The target is a VRR-NUC domain-containing protein: MEKDIERWLGNQLKKLGCIYMKFVSPGNDGVPDRIIVLPGGGVLFVELKDTTGKLMANQRVQISRLRKQGALVFVVTGMSDAKLFVEDMERAIHGLSSTRVPKHCNTTNH

The starting binder is a nanobody: EVQLVESGGGVVQPGGSLRLSCAASGFLSKYSILSWVRQAPGKGPEWVSRINLNNDDTYYADSVKGRFTISRDNSKNTLYLQMNSLRPEDTALYYCARWIPGYIVISSSSQGTLVTVSS

Structure prediction before any mutation:
């Protein structure tokens, strides 16, 4: 069920040092359900679905708006994908300590 | 961890083209984001382009829009940068790297590939 996946995902991301919060924007139906703040301050959004869930039209619109601004939005479907997402995030976050590029080399996604 | 090995650099005249390759081995997923970063002599690193492996969305620095195209070959774990209409200011050491919001992560084993644009 989506609730079980959400709870597990939040726990895993918190273990990685992330902030994991519900995202709500009154008047903007369909925004991604979750916002994630990484160690170092980077931000991304997640729309979490169980294996039977599909994006609604308003969700597609809001995700498109965010992506056009350069925001990172992932759609994570089911527990298997959630586990893969966490593994990917773990490797990315652990790489911050071994980078040859200084942290002040930020992306253009201001 | 992921190993990213760059190739395809060389010397080219202004207005010329090059295609850079990045061979990936190790862990990548559909949630990974890969990017090209360049460092010109005596300057700090500059982000060039990224691709989200989830959906193949691509993003470019303003300085390269319309001239460079990032792409990948899903079957070969290979990232490309097609560079057209090259200018002297594109001269740099080019790296491929993992990207996360706010940072670019370059493997300590990455050597980069040198692009020199000179008449």
């Amino acid at each position: 069920m989506e609730k079980d996946i959400e709870r597990w995902l939040g726990n895993q991301l918190k273990k990685l040092g992330c902030i994991y919060m519900k995202f709500v924007s009154p008047g903007n139906d369909g925004v991604p359900d979750r916002i994630i703040v990484l160690p170092g301050g980077g931000v991304l959004f997640v729309e979490l679905k169980d294996t039977t869930g599909k994006l609604m039209a308003n969700q597609r619109v809001q995700i498109s708006r965010l992506r056009k601004q350069g925001a990172l939005v992932f759609v994570v479907t089911g527990m298997s994908d959630a586990k893969l997402f966490v593994e990917d995030m773990e490797r990315a976050i652990h790489g911050l300590s071994s980078t040859r590029v200084p942290k002040h080399c930020n992306t253009t996604n201001h | 961890e992921v190993q990213l090995v760059e190739s395809g650099g060389g010397v080219v005249q202004p207005g010329g083209s090059l295609r850079l390759s990045c061979a990936a081995s190790g862990f990548l997923s559909k949630y990974s984001i890969l990017s090209w970063v360049r460092q010109a002599p005596g300057k700090g690193p500059e982000w060039v382009s990224r691709i989200n492996l989830n959906n193949d969305d691509t993003y470019y620095a303003d300085s390269v829009k319309g001239r460079f195209t990032i792409s990948r070959d899903n079957s070969k774990n290979t990232l490309y940068l097609q560079m057209n209409s090259l200018r002297p200011e594109d001269t740099a050491l080019y790296y491929c790297a993992r990207w996360i919001p706010g940072y670019i992560v370059i493997s300590s084993s990455s050597q980069g590939t040198l692009v020199t644009v000179s008449s």

The site combines a helix running roughly from target Asp81 to Leu96 with neighboring strands that carry Leu38 and Phe74. It is largely hydrophobic, with charge supplied by target residues such as Arg67, Asp81 and Asp88. Numbering is sequential along each chain and follows no antibody scheme. All structures here are computed models, and the binding outcomes are predictions drawn from them, not measurements.

## Mutant 1: Ile104→Pro

The predicted outcome of Ile104→Pro is better engagement of the target. The isoleucine only grazes target Thr99, Val101 and Cys105, and the proline has no steady partner, so direct contacts don't explain the gain. Proline may help by restricting the shape of its loop. This mutant becomes the current lead.

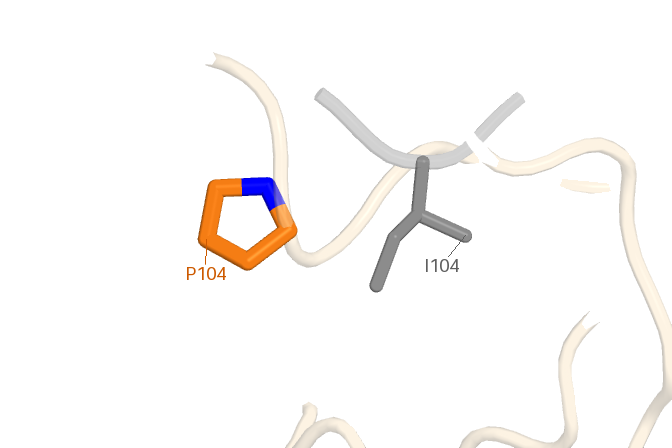
Ile104→Pro, with the old binder laid onto the new pose, the old side chain gray and the new one orange; target residues, blue in close-ups, are too distant to appear. These views use one predicted model apiece and draw its polar contacts as dashes; some don't hold up in repeat predictions, and the text doesn't count them.

## Mutant 2: Lys30→Arg/Tyr59→Ser

Introduced into the current lead, Lys30→Arg/Tyr59→Ser produces a large loss in predicted binding. In the lead, binder Lys30 forms a salt bridge with target Asp81 and rests against Leu84, while binder Tyr59 hydrogen-bonds to the backbone of target Arg67 and lies against Gly70. The mutant cannot be placed reliably on the target. Serine is probably too short to stand in for tyrosine, but either mutation could be responsible.

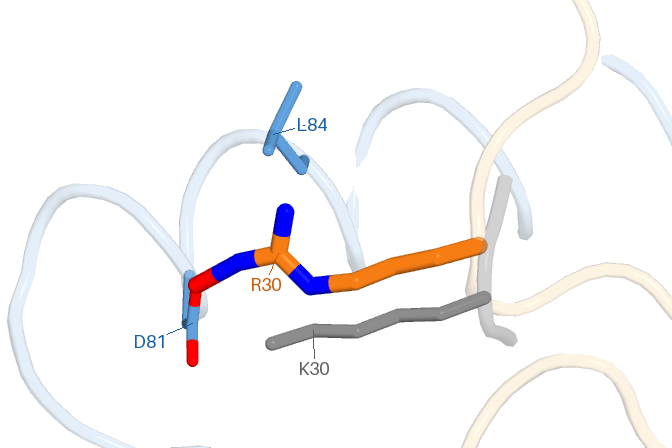
Lys30→Arg beside target Asp81 and Leu84.

## Mutant 3: Arg98→Ser

Predicted affinity for Arg98→Ser falls far below that of the current lead. Binder Arg98 makes a salt bridge with target Asp88 and leans on Ala92, and with serine in its place no dependable binding arrangement emerges. Serine has neither the charge nor the reach of arginine, which suggests that this link to the helix is an important anchor.

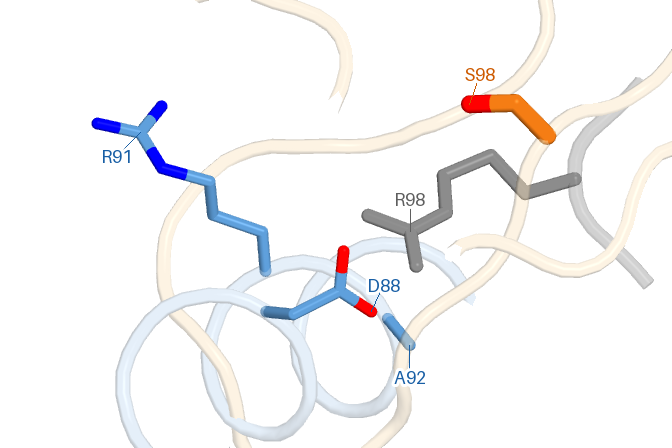
Arg98→Ser, laid onto the earlier design's pose, with target Asp88, Arg91 and Ala92.

## Mutant 4: Ser108→Tyr

With Ser108→Tyr, the binder is expected to hold the target less tightly. The serine just brushes target Arg100, whereas the tyrosine settles against target Pro102. Binder Tyr31 also gains a hydrogen bond to target Asp81. These added contacts don't account for the decline, and serine stays.

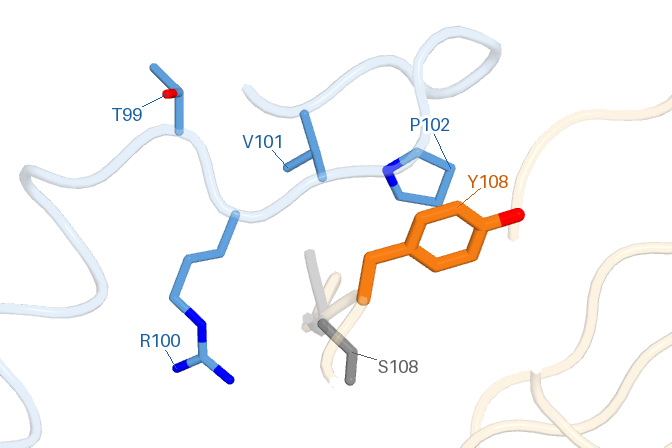
Ser108→Tyr near target Thr99, Arg100, Val101 and Pro102.

## Mutant 5: Tyr31→Ile/Arg50→Ser

The computed outcome of Tyr31→Ile/Arg50→Ser is a large loss of target engagement. Binder Tyr31 normally nestles among target Phe74, Val76, Leu84, Phe85 and Asp88, and binder Arg50 hydrogen-bonds to the backbone of target Gly70. The mutant yields no trustworthy complex. Isoleucine may fill the ring's space poorly, and serine probably cannot reach that backbone, but the effects can't be separated here.

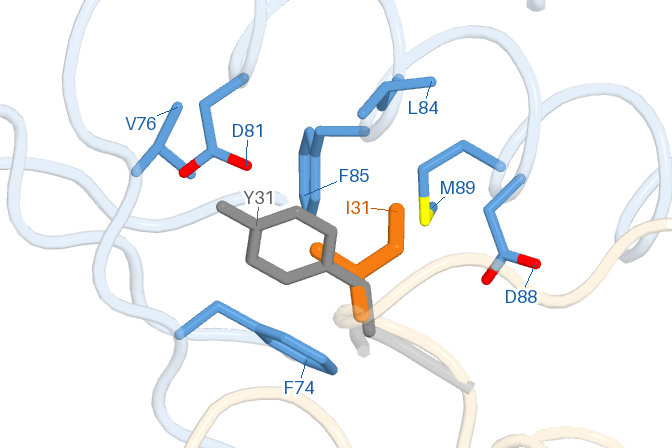
Tyr31→Ile among target Phe74, Val76, Leu84, Phe85 and Asp88.

## Mutant 6: Asn54→Leu

Placed in the current lead, Asn54→Leu weakens modeled binding. Both side chains lie against target Phe74, so the switch from a polar amide to a hydrocarbon brings no new partner. Leucine looks like a natural match for an aromatic neighbor, and the contacts leave its poorer showing unexplained.

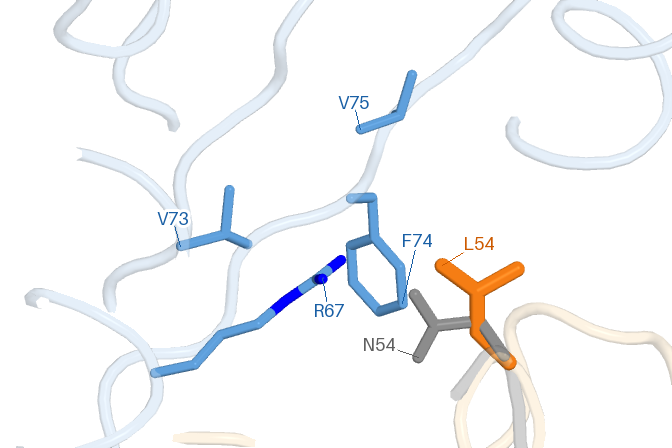
Asn54→Leu with target Arg67, Val73, Phe74 and Val75.

## Mutant 7: Ser107→Thr

For Ser107→Thr, the affinity prediction is a decline from the current lead. The serine has no lasting contact with the target, while threonine hydrogen-bonds to the backbone of target Arg100 and touches Pro102. Binder Tyr31 again picks up a hydrogen bond to target Asp81. As at binder position 108, extra contact with the target's tail comes with a worse result, for no evident reason.

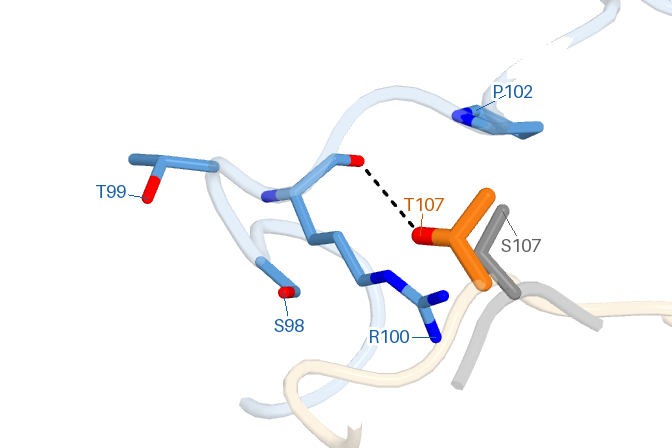
Ser107→Thr alongside target Ser98, Thr99, Arg100 and Pro102.

## Mutant 8: Ile33→Val

With Ile33→Val, the binder is predicted to grip the target more tightly. Both residues sit against target Leu72, so the hydrophobic pairing survives the removal of a carbon. The smaller branched side chain may fit more comfortably, though the contacts show no difference. Val33 joins Pro104 in the current lead.

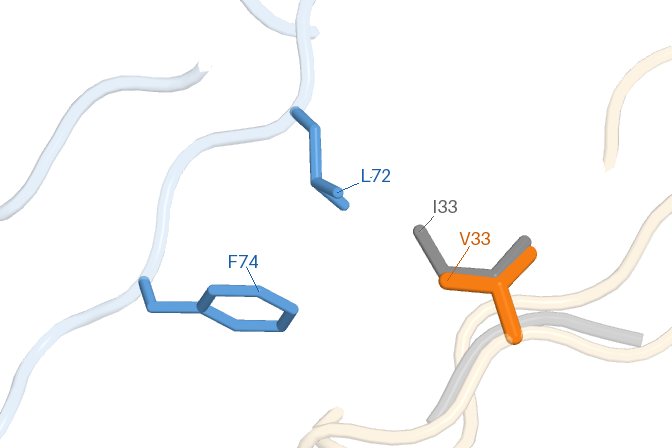
Ile33→Val next to target Leu72 and Phe74.

## Mutant 9: Tyr59→Arg

The modeled result of Tyr59→Arg is a steep drop in target engagement. Arginine still touches target Gly70 but loses the tyrosine's hydrogen bond to the Arg67 backbone. Elsewhere, binder Ser32 gives up its backbone hydrogen bond to target Asp88, and new contacts from binder Tyr31 and Asn52 do not compensate. The lost bonds plausibly contribute, and a positive charge near target Arg67 may also be unwelcome.

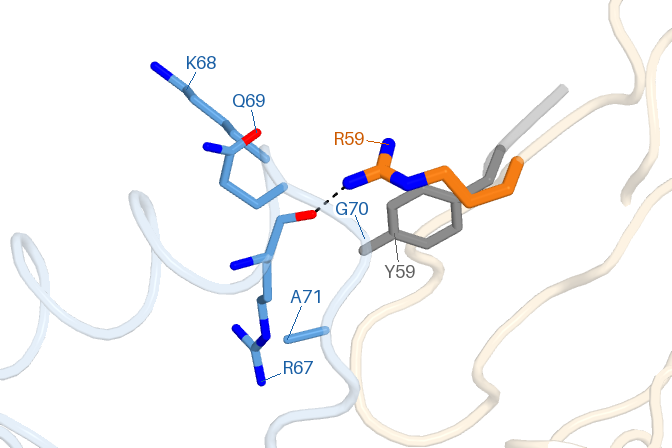
Tyr59→Arg with the target stretch from Arg67 to Ala71.

## Mutant 10: Pro104→Asn

Introduced into the current lead, Pro104→Asn produces essentially no change in predicted binding. In this lead the proline only skims target Thr107, and asparagine is similarly loose near target Lys103, His104 and His110. Binder Trp99, Ile100 and Tyr103 gain contacts without a net benefit. Since a flexible polar residue does about as well, the earlier gain may owe more to removing isoleucine than to proline's rigidity. The lead keeps proline.

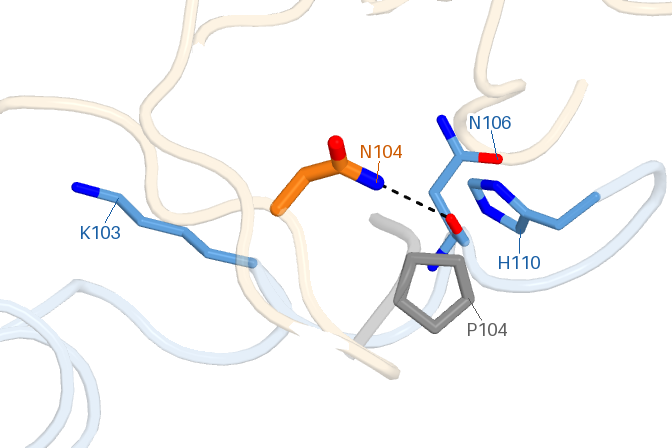
Pro104→Asn, with the old binder laid onto the new pose, near target Lys103, Asn106 and His110.

## Mutant 11: Asn55→Asp

Computed affinity for Asn55→Asp declines sharply from the current lead. The asparagine hardly reaches target Arg67, whereas aspartate forms a salt bridge with it. But the binder shifts, and although its Tyr31, Val33 and Arg50 find new contacts, its Phe27 comes away from target Leu84, Glu87 and Asp88. An attractive charge pair on one side of the site seems to cost packing on the other.

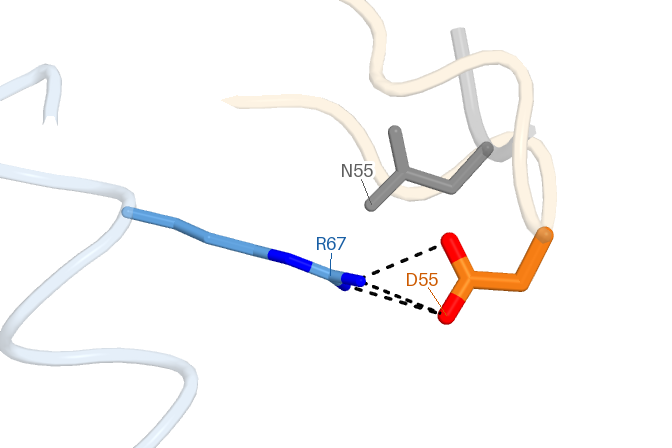
Asn55→Asp beside target Arg67.

## Mutant 12: Asn54→Tyr/Ile100→Leu

With Asn54→Tyr/Ile100→Leu, the binder is expected to bind more avidly. Tyr54 keeps the contact with target Phe74 and extends to Val75, hydrogen-bonding to its backbone, which a leucine side chain could not do. Binder Leu100 retains target Ala92 and Leu96 and adds Leu38, Met89 and Ile93, so its different branching seems to suit this hydrophobic patch.

Binder Tyr103 also gains contact with target Leu38 and a hydrogen bond to the Gly40 backbone. Meanwhile, binder Ser32 loses its backbone bond to target Asp88, and binder Pro101 leaves target Leu72. Neither mutation can be credited alone, and both enter the current lead.

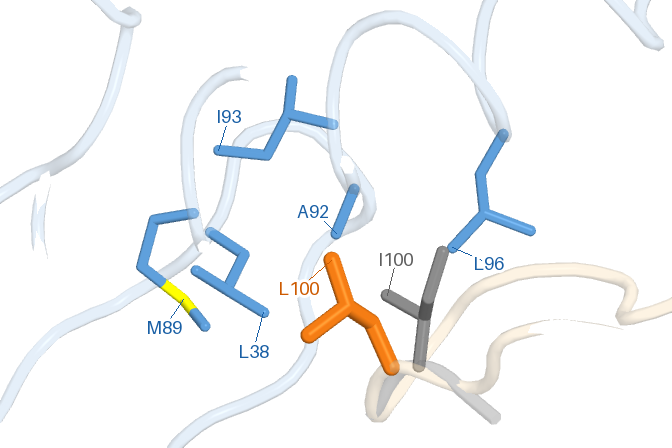
Ile100→Leu among target Leu38, Met89, Ala92, Ile93 and Leu96.

## Mutant 13: Phe27→His/Tyr31→Trp

The predicted effect of Phe27→His/Tyr31→Trp on engagement is a large loss. Binder Phe27 lies across target Leu84, Glu87, Asp88 and Arg91, but histidine makes no stable contact. Tryptophan keeps most of the tyrosine's neighbors, yet loses target Leu84 and the hydrogen bond to Asp81. The binder moves, and its Ser32 no longer hydrogen-bonds to target Asp88. A more polar ring at 27, a bulkier one at 31, or both may unsettle the fit.

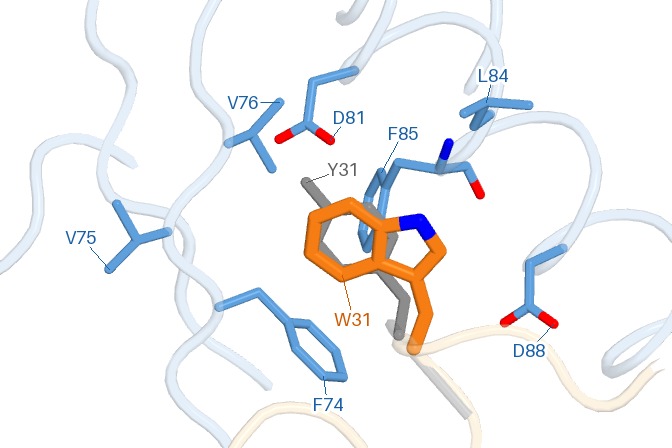
Tyr31→Trp with target Phe74, Val76, Asp81, Leu84, Phe85 and Asp88.

## Mutant 14: Tyr59→Glu

Added to the current lead, Tyr59→Glu greatly reduces modeled binding. Glutamate touches target Lys68 but loses both the hydrogen bond to the Arg67 backbone and the contact with Gly70. The binder changes position, and its Arg50 lets go of the target's Gly70 backbone. Both charges have now fared badly at position 59, suggesting that the tyrosine's shape and hydrogen bond are what count.

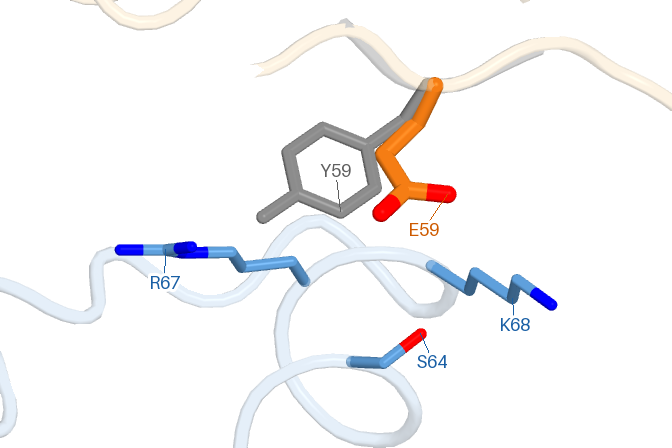
Tyr59→Glu, with the old binder laid onto the new pose, near target Ser64, Arg67 and Lys68.

## Mutant 15: Phe27→Val/Tyr31→Arg

The affinity prediction for Phe27→Val/Tyr31→Arg is far below the current lead's. Valine keeps none of the phenylalanine's hold on the helix. Arg31 forms salt bridges with target Asp81 and Asp88 and still meets Phe74 and Phe85, but loses Val76 and Leu84. Binder Ser29, Ser32 and Tyr54 shed contacts too. The new charge pairs apparently cannot make up for so much lost packing.

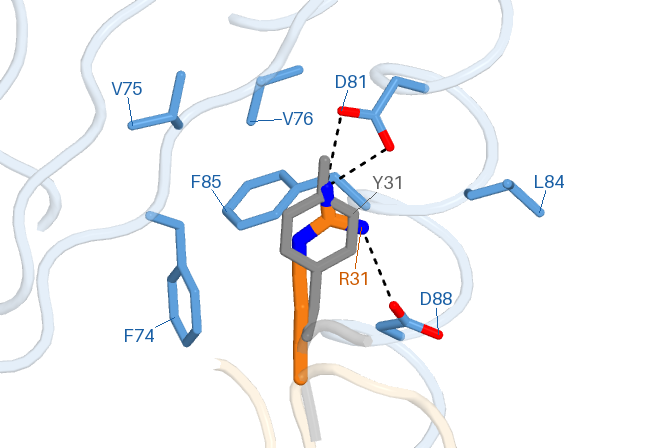
Tyr31→Arg in the double mutant, with target Phe74, Val76, Asp81, Leu84, Phe85 and Asp88.

## Mutant 16: Tyr31→Arg

With Tyr31→Arg alone, the binder is predicted to bind less avidly. Arginine again trades contact with target Val76 and Leu84 for salt bridges to Asp81 and Asp88, and the unchanged binder Phe27 slips off target Leu84, Glu87 and Asp88. The pocket seems to prefer tyrosine to a complementary charge. The loss is milder than in the double mutant, implying that Phe27→Val does harm of its own there.

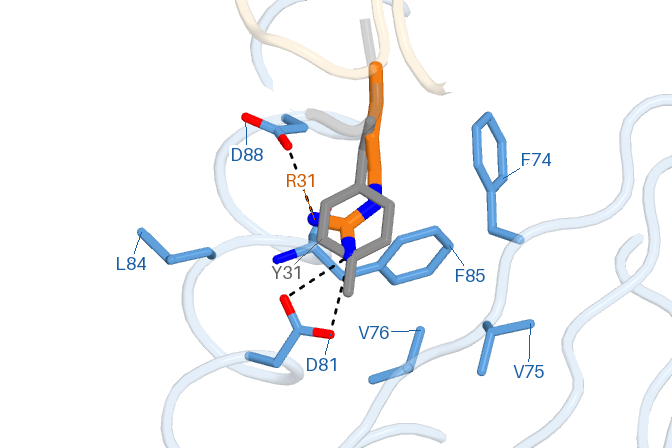
Tyr31→Arg alone, with target Phe74, Val76, Asp81, Leu84, Phe85 and Asp88.

## What this target wants

The best design is mutant 12, which carries Ile33→Val/Asn54→Tyr/Ile100→Leu/Ile104→Pro and is predicted to bind far better than the starting nanobody, through a confidently modeled interface.

Its sequence is: EVQLVESGGGVVQPGGSLRLSCAASGFLSKYSVLSWVRQAPGKGPEWVSRINLYNDDTYYADSVKGRFTISRDNSKNTLYLQMNSLRPEDTALYYCARWLPGYPVISSSSQGTLVTVSS

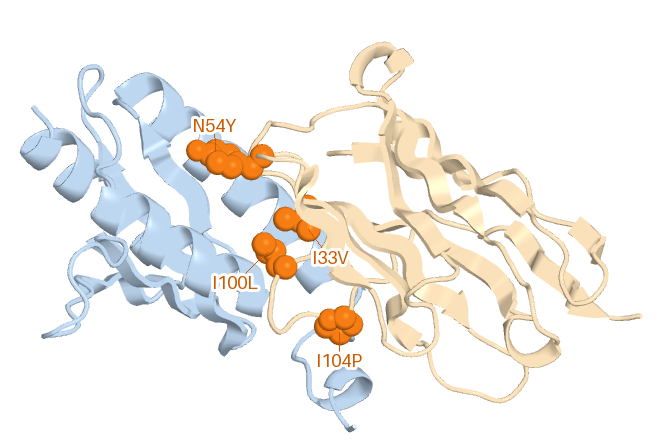
The final complex, with the target pale blue, the binder pale orange and the side chains that differ from the start as orange spheres.

The predictions favor aromatic and hydrophobic packing against the target's helix and strands. That means binder Phe27 along the helix, Tyr31 between target Phe74 and the helix, and a compact Val33 against target Leu72. As a pair, they also favor binder Tyr54 on the strand and Leu100 in the patch around target Met89 and Ile93. Binder Pro101 and Tyr103 flank target Leu38, while binder position 104 accepts proline or asparagine.

Polar contacts frame this core. The favored design pairs binder Arg98 with target Asp88, which also takes hydrogen bonds from binder Ser29 and Ser32, and pairs binder Lys30 with target Asp81. Binder Tyr59 and Arg50 hydrogen-bond to the target backbone at Arg67 and Gly70. The case is strongest for Arg98 and Tyr59, where single mutations cause large predicted losses.

The models argue against replacing the rings at binder positions 27, 31 and 59, putting leucine at 54, or enlarging the serines at 107 and 108. They also disfavor new salt bridges from binder positions 31 and 55, both of which come with Phe27 losing most of its hold on the helix.